Redesigning a nanobody against a 2'-5' RNA ligase family protein

The target, a 2'-5' RNA ligase family protein from Cytophagales: MPEKKEDKRKLYFIGIVPPSPVFEEALKIKQYVYAQYGSKGALKSPPHITLHMPFKWDELKEEKLVDLLNEFVSECPIKPFALRLKSFDCFEPRVIFIAVEKSESLLVLQQELNRFCKTNLNLFNATYKEHAYHPHLTVAFRDLKKPDFYKAWSEFKDKPFEGNFLVNEFVLLKHNGQVWEKFISFPLK

The starting nanobody: QVQLVESGGGLVRPGGSLRLSCAASGSDYALDAMGWYRQAPGKQRELVARIYIDGFINYADSVKGRFTISRDNAKNAVYLQMNSLKPEDTAVYYCNALDFDGGLKEYWGQGTQVTVSS

This is the structural model for those sequences.
């Protein structure tokens, strides 16, 4: 009989975490949404823009995961690039987010990262190439009740927001059983 | 406790269509992802399609262009429209849901049979 390997899998995802002051500005909005509309789901993660959706990985092989992502970034043609956040949008009726202005560098980074993850890490949810990528920074999430969504959206739909920052890295985030935490950064070259 | 209930399976001729539905109960929040796996006799269970709360979608290569997944976040429901069905689509189809709060929680339905036969 084949020996069963002890399951050490933990949950990870890959994203862009904006630097100060955009980080604090986005975090304040997440906190405001909780205080005003009762949705705390978005507070379970730092402000971020997802590049690769959550996946399981054997924690005993965490060094291999990190080594593979270092290999990706070492060969990645994408250099640091500016990103603009503007205004709010939603996925009705549960999600309100800060919208991300179109960026060719971001789209290519996301596509190449997911191709690498599918090919070299065998991640099943890395098949994003056939589906349009809609980058966003979530401020109200899944536990937003429908009536509260419409109240919040009536406030946010015309509310201005603007944030500009340099994307000079992406981050591996790790779930600690309660919340998502920044784990390891991967500088763009 | 989240419970998933599938419906919509059945017998259909090649080239026909079916629509699967799955509803989650026991949660007053939207699940991070919902989707469908299938398992044919003697085969490993495989992902068919998954849709995330933010609208991102995965499809298995074998079903692209023929199957369409959608969800209703308010109802925690997911749907699979299956068109141009082939005998190789015959399997038990399982609803699946992911909840990332508190780590990864994975929920499964009991399955619904889809049979594509003359």
């Amino acid at each position: 009989m084949p020996e069963k390997k002890e399951d050490k899998r933990k949950l990870y995802f890959i994203g862009i975490v904006p630097p100060s002051p955009v980080f604090e500005e986005a975090l304040k909005i997440k906190q405001y949404v909780y205080a005003q509309y009762g949705s705390k789901g978005a507070l379970k993660s730092p402000p971020h823009i997802t590049l690769h959706m959550p996946f399981k990985w054997d924690e005993l092989k965490e060094e291999k995961l990190v080594d593979l992502l270092n290999e990706f970034v070492s060969e990645c043609p994408i250099k640091p690039f500016a990103l603009r956040l503007k205004s709010f949008d939603c996925f009705e009726p549960r999600v309100i987010f800060i919208a991300v202005e179109k960026s060719e560098s971001l789209l290519v980074l996301q596509q190449e990262l997911n191709r690498f993850c599918k090919t070299n890490l065998n991640l099943f949810n890395a098949t994003y190439k056939e589906h349009a990528y809609h980058p966003h920074l979530t401020v109200a999430f899944r536990d937003l009740k429908k009536p509260d969504f419409y109240k919040a959206w009536s406030e946010f739909k015309d509310k201005p927001f603007e944030g500009n920052f340099l994307v000079n890295e992406f981050v591996l985030l790790k779930h600690n059983g309660q919340v998502w935490e920044k784990f390891i950064s991967f500088p763009l070259k | 406790q989240v419970q998933l209930v599938e419906s919509g399976g059945g017998l259909v001729r090649p080239g026909g269509s079916l629509r699967l539905s799955c509803a989650a109960s026991g949660s007053d929040y939207a699940l991070d992802a919902m989707g469908w796996y299938r398992q044919a006799p003697g085969k490993q269970r495989e992902l068919v399609a998954r849709i995330y709360i933010d609208g991102f979608i995965n499809y298995a290569d074998s079903v692209k262009g023929r199957f369409t997944i959608s969800r209703d976040n308010a109802k925690n429901a997911v749907y699979l429209q299956m068109n141009s069905l082939k005998p190789e689509d015959t399997a038990v189809y399982y609803c699946n849901a992911l909840d990332f709060d508190g780590g990864l929680k994975e929920y499964w339905g009991q399955g619904t049979q889809v049979t594509v036969s003359s």

The site mixes positive charge with greasy surfaces. The binder's CDR1 loop meets the target's Arg94, Arg142 and Lys145. CDR2 lies against the target's Met53, Phe91, Asn125, His136 and Phe141, while CDR3 reaches its Leu11, Pro54, Lys44 and Lys56. Numbering is sequential along each chain, with no antibody scheme applied.

All structures and binding effects here are computed estimates that experiments would have to confirm. Each variant carries several swaps in the binder and is compared with the baseline, the best design so far.

What is the predicted net effect on binding of Tyr59Leu, Asp101Met and Gly103Gln? Result: A large net loss. Binder Asp101 forms a salt bridge with target Lys44, which neutral methionine cannot replace, while binder Tyr59 and Gly103 make little contact. The variant has no dependable pose, so the lost charge pair is only a suspect.

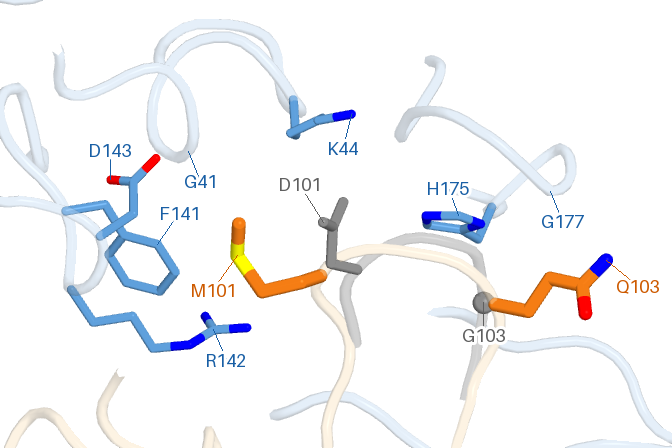
Asp101Met and Gly103Gln near target Lys44, Arg142 and His175, with old side chains gray, new ones orange and target residues blue. Here and below, any dashes link polar atoms that lie close in one sampled model; only those that persist from model to model count as bonds in the text.

Would Tyr52Phe, Asp54Glu, Phe56Leu and Asp101Asn hurt the binder's modelled grip? Result: Yes, badly. These look conservative, but binder Tyr52 loses the hydroxyl suited to its hydrogen bond with target Asn125, and Asp101 loses its charge. The other swaps alter contacts with target His136 and Met53. No reliable pose emerges to separate their effects.

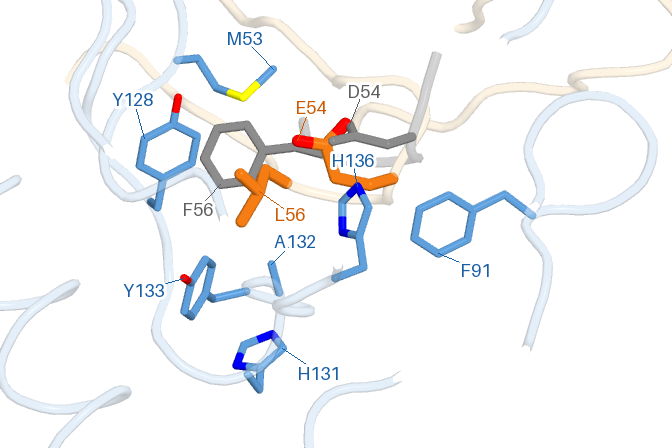
Phe56Leu and Asp54Glu beside target Met53, Phe91 and His136.

Are Tyr29Gly, Asp54Gly and Gly55Arg expected to increase affinity? Result: No; a large decrease is expected. In the baseline, binder Tyr29 rests on target Arg142 and Asp143, Asp54 hydrogen-bonds to target His136, and Gly55 has no steady partner. Glycine removes side chains and loosens loops, a plausible cost, though the variant cannot be placed with confidence.

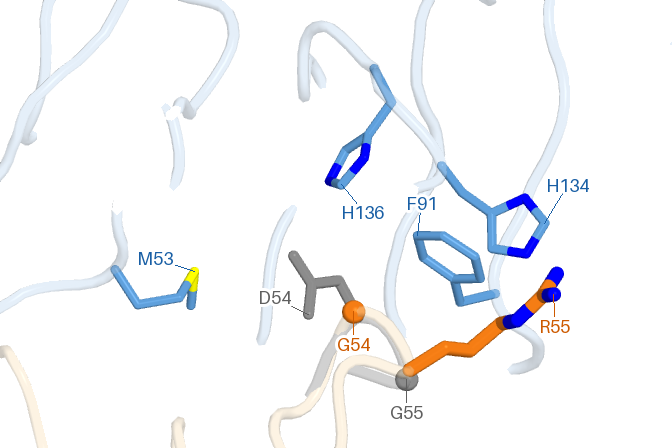
Asp54Gly and Gly55Arg, overlaid on the baseline pose, near target Phe91 and His136.

Do Asp28Ser, Phe56Tyr, Asn58Gln and Leu104Pro weaken the predicted interaction? Result: Yes, greatly. Binder Ser28 gives up the salt bridge to target Lys145, and Pro104 keeps target Leu11 but leaves Lys56. Binder Gln58 shifts from target Asn125 to Ala126, and Tyr52 loses its hydrogen bond. Binder Tyr56 adds contact with target Tyr128, apparently too little to compensate.

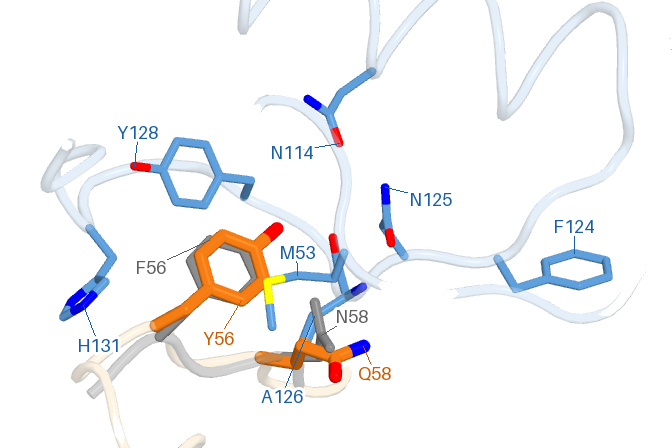
Phe56Tyr and Asn58Gln near target Met53, Asn125, Ala126 and Tyr128.

How is predicted binding affected by Tyr29Glu, Asp54Glu and Gly55Arg? Result: Positively. Binder Glu29 forms a salt bridge with target Arg142, despite sitting near the like charge of Asp143. The longer Glu54 lacks the hydrogen bond to target His136 but extends its packing to Phe141, and binder Arg55 lies against target Phe91. Two of these swaps have appeared in losing variants, so their company seems to matter. All three enter the baseline.

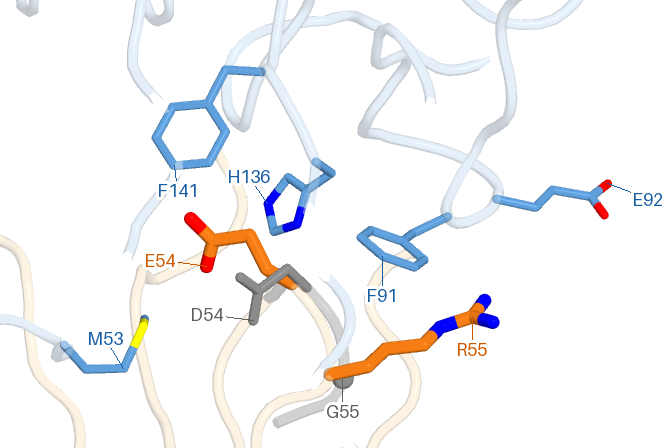
Asp54Glu and Gly55Arg beside target Phe91, His136 and Phe141.

What net effect on binding is computed for Ile53Val, Tyr59Met and Gly103Glu? Result: A net loss. Binder Ile53 nestles among target Arg94, Val95, Phe141 and Arg142, whereas the shorter valine keeps only Phe141, suggesting an underfilled pocket. Binder Met59 and Glu103 find no steady partners, and Phe100 loses its contacts with target Leu11 and His175.

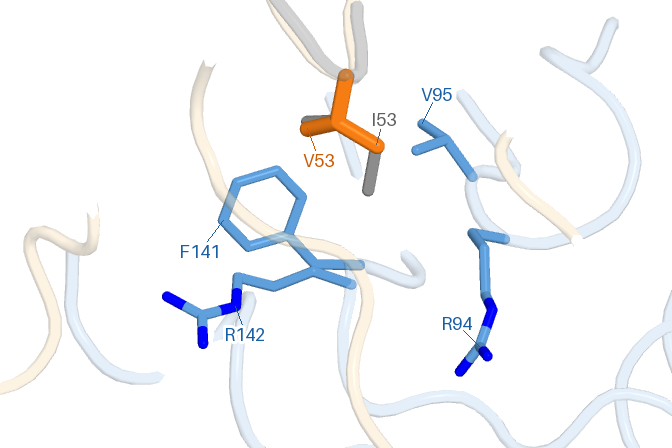
Ile53Val among target Arg94, Val95, Phe141 and Arg142.

Would Asp28Asn, Phe56Leu and Phe100Tyr hurt the predicted grip? Result: Yes, they would weaken it. Binder Asn28 preserves a backbone hydrogen bond to target Arg94, and Tyr100 keeps phenylalanine's contacts. Binder Leu56, however, holds target Met53 while letting go of Tyr133 and His136, and Asp101 no longer packs against target Lys44. Reduced packing may contribute, though no swap is isolated.

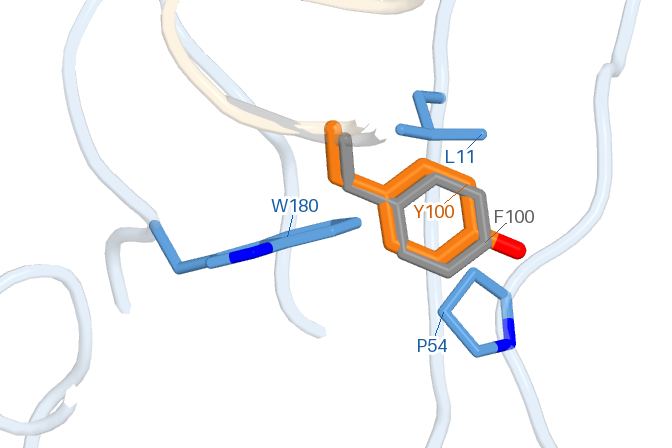
Phe100Tyr beside target Leu11, Pro54 and Trp180.

Are Glu29Ile, Glu54Gly and Asp101Gly expected to raise affinity? Result: No; a steep fall is expected. These remove the binder's acids facing target Arg142, His136 and Lys44. Stripping negative charge probably suits this basic site poorly, but there is no trustworthy pose to inspect.

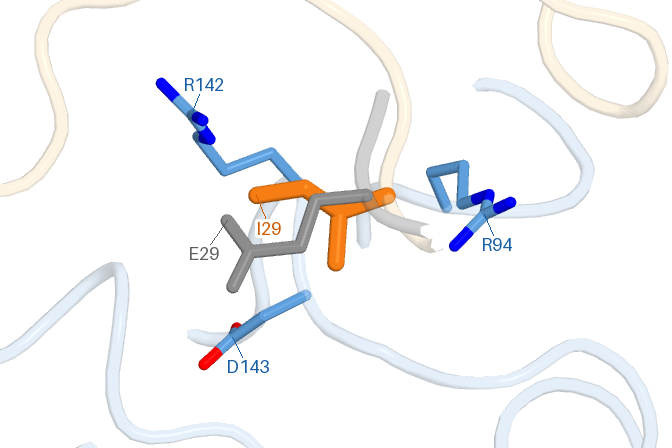
Glu29Ile, overlaid on the baseline pose, near target Arg94, Arg142 and Asp143.

Do Ile53Thr, Phe56Lys and Glu106Tyr weaken the modelled interaction? Result: Yes, severely. Binder Ile53 and Phe56 occupy greasy surfaces around target Val95 and Met53, where polar replacements may be costly to bury. Binder Glu106 also surrenders the charge that pairs with target Lys56. The variant's placement is too uncertain to confirm either explanation.

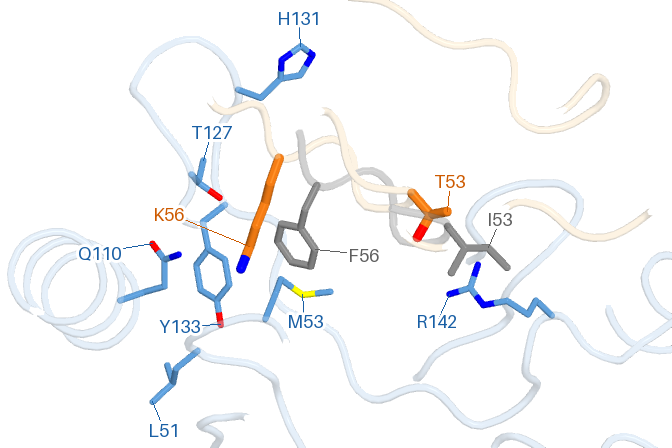
Phe56Lys and Ile53Thr near target Met53, Tyr133 and Arg142.

How does computed binding respond to Glu29Ile, Glu54Gly and Asn58Ile? Result: Very negatively. Binder Ile29 loses the salt bridge with target Arg142, and Gly54 only grazes target Phe91 and His136. Binder Asn58 hydrogen-bonds to the backbone of target Asn125 and Ala126; isoleucine packs there, but its side chain cannot make those bonds. Packing seems a poor substitute for these polar links.

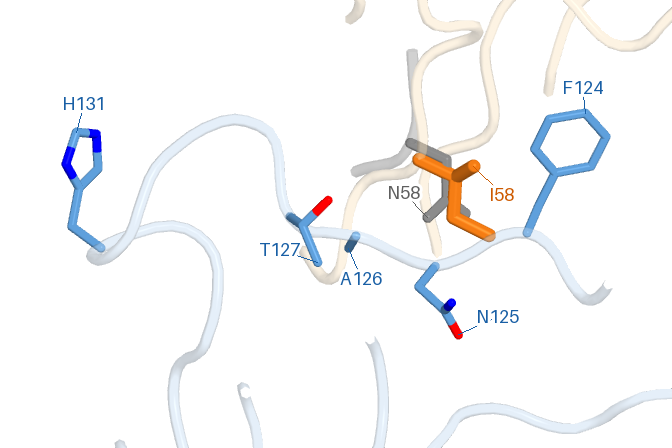
Asn58Ile against target Phe124, Asn125 and Ala126.

What is the predicted net effect of Arg55Lys, Asn58Leu and Phe100Thr? Result: A net loss in binding. Binder Lys55 still rests on target Phe91. Binder Leu58 trades its hydrogen bonds for packing along target Ala126 to Tyr128, and the small Thr100 no longer reaches target Pro54. Either change could contribute, as could the lost bond between binder Tyr52 and target Asn125.

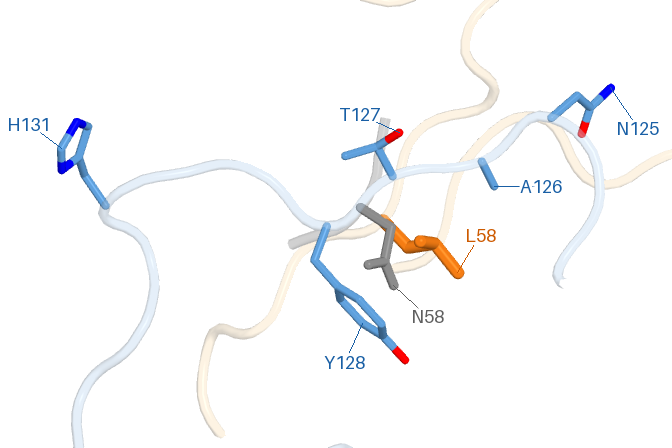
Asn58Leu along target Asn125, Ala126, Thr127 and Tyr128.

Would Arg55Gly, Phe56Asn and Asn58Ile hurt the modelled grip? Result: Yes, considerably. Binder Gly55 leaves target Phe91, Asn56 retains only target Met53, and Ile58 again forfeits hydrogen bonds to the target backbone. CDR3 gains contacts with target Trp180 and Gly177, but these apparently cannot offset a thinner CDR2 interface.

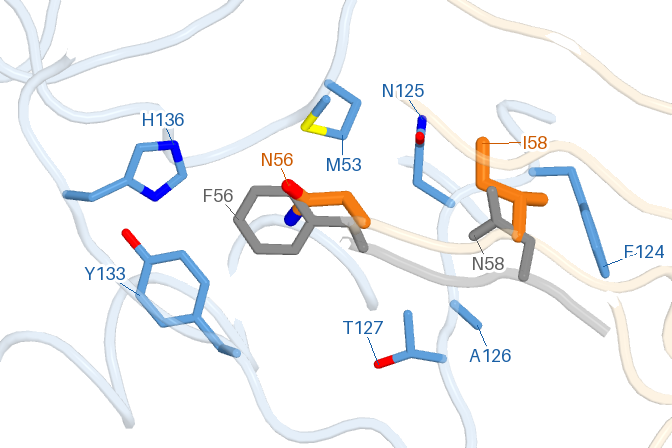
Asn58Ile and Phe56Asn near target Met53, Phe124 and Asn125.

Are Asp28Glu, Asp32Gly and Ile57Leu expected to increase affinity? Result: No; a large drop is expected. Binder Glu28 gains a salt bridge to target Lys145, while Gly32 loses one to Arg142, and Leu57 remains peripheral. Binder Ile53 and Glu54 both lose target Phe141, and Phe100 loses its backbone bond to target His175. The damage may lie in these wider shifts.

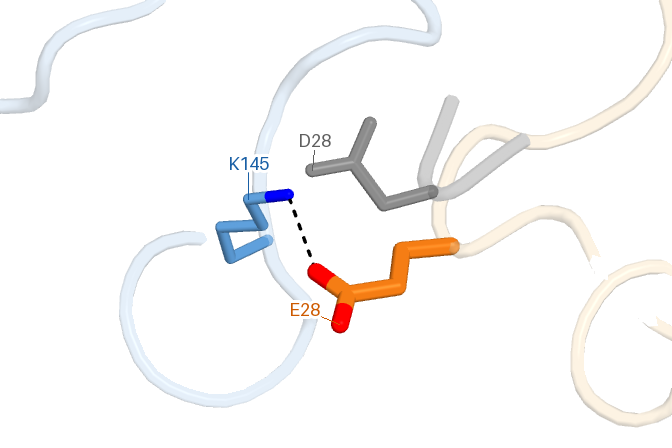
Asp28Glu beside target Lys145.

Do Ala30Gly, Leu31Gln and Phe100Tyr weaken the predicted interaction? Result: No, it tightens. Binder Gly30 sheds some packing but keeps its backbone hydrogen bonds to target Arg142, which Gln31 now brushes. Binder Tyr100 holds target Leu11 and Pro54 and adds Trp180. Tyrosine also featured in a losing variant, so these modest contact changes do not fully explain the gain. All three swaps are carried forward.

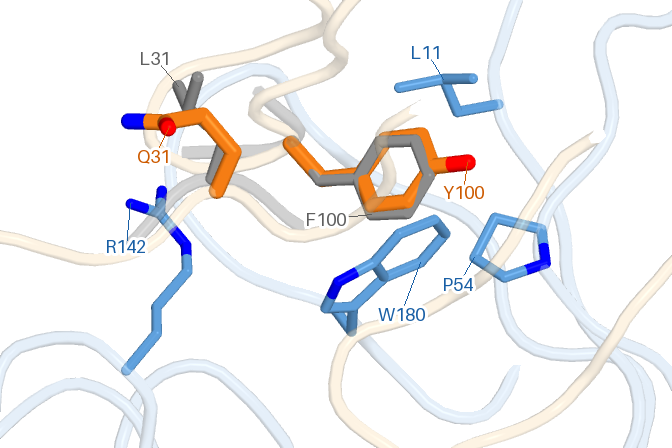
Phe100Tyr and Leu31Gln with target Leu11, Pro54, Arg142 and Trp180.

How is modelled binding affected by Phe56Pro, Leu98Ala, Gly102Ile and Glu106Asp? Result: Favorably. Binder Pro56 keeps target Met53, exchanges its other neighbors for Tyr128, and may stiffen CDR2. Binder Ile102 now packs against target Lys44, Asp106 preserves the salt bridge to target Lys56, and Ala98 makes no steady contact.

Elsewhere, binder Glu29 gains a salt bridge to target Lys145, and Glu54 gains packing on target Val95 and a hydrogen bond to His136. Together these seem to outweigh binder Asp32 losing target Arg142 and Tyr52 losing target Asn125. The four swaps join the baseline.

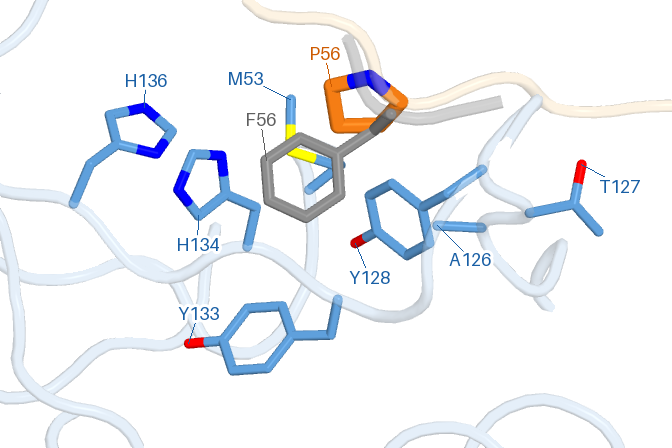
Phe56Pro near target Met53, Tyr128 and His136.

What net effect on binding is predicted for Glu29Tyr, Arg55Leu, Pro56Ile and Asn58Met? Result: A large net loss. Binder Tyr29 cannot form the salt bridges to target Arg142 and Lys145, and Leu55 leaves target Phe91. Binder Ile56 keeps proline's partners, but Met58 loses the hydrogen bond to target Asn125. Binder Glu54 also loses target Val95, Thr138 and Phe141. Hydrophobic bulk again seems unable to replace matched polar contacts.

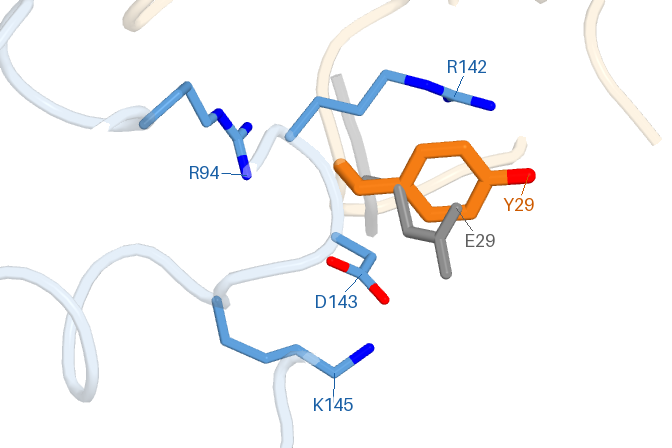
Glu29Tyr near target Arg94, Arg142, Asp143 and Lys145.

The best design overall is therefore the variant that introduces Pro56, Ala98, Ile102 and Asp106, on top of Glu29, Gly30, Gln31, Glu54, Arg55 and Tyr100. It is predicted to bind far better than the start, with a confidently modelled interface.

Its sequence: QVQLVESGGGLVRPGGSLRLSCAASGSDEGQDAMGWYRQAPGKQRELVARIYIERPINYADSVKGRFTISRDNAKNAVYLQMNSLKPEDTAVYYCNAADYDIGLKDYWGQGTQVTVSS

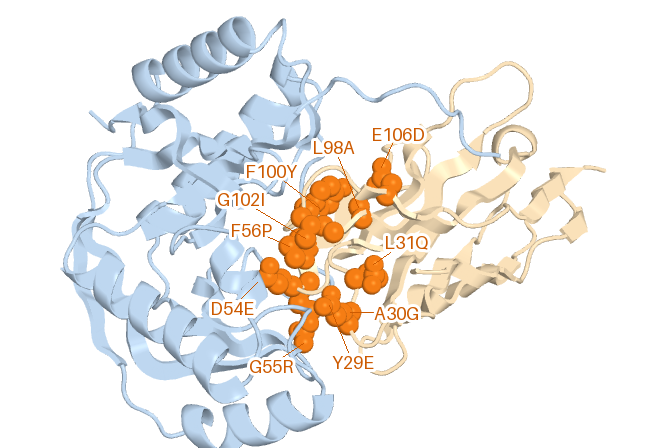
The final complex, with the target pale blue, the binder pale orange and side chains that differ from the start as orange spheres.

What does this target want? The predictions favor acids facing its basic residues. In the final model, binder Asp28 and Glu29 pair with target Lys145; binder Glu29, Asp99 and Asp101 pair with target Arg142; and binder Asp106 pairs with target Lys56.

In CDR2, they favor a full-sized hydrophobic side chain at 53, glutamate at 54 to reach target His136 and Thr138, and arginine at 55 against target Phe91. Proline at binder 56 fits against target Met53, and asparagine at 58 bonds to the target backbone. In CDR3, they favor an aromatic ring at 100 over target Leu11 and Pro54, with isoleucine at 102 beside target Lys44.

They argue against removing the binder's charge at 29 or 101, shrinking Ile53, putting glycine at 54, or replacing Asn58, even with residues that touch more of the target. Because every swap is tested in company, these preferences are inferences from combinations.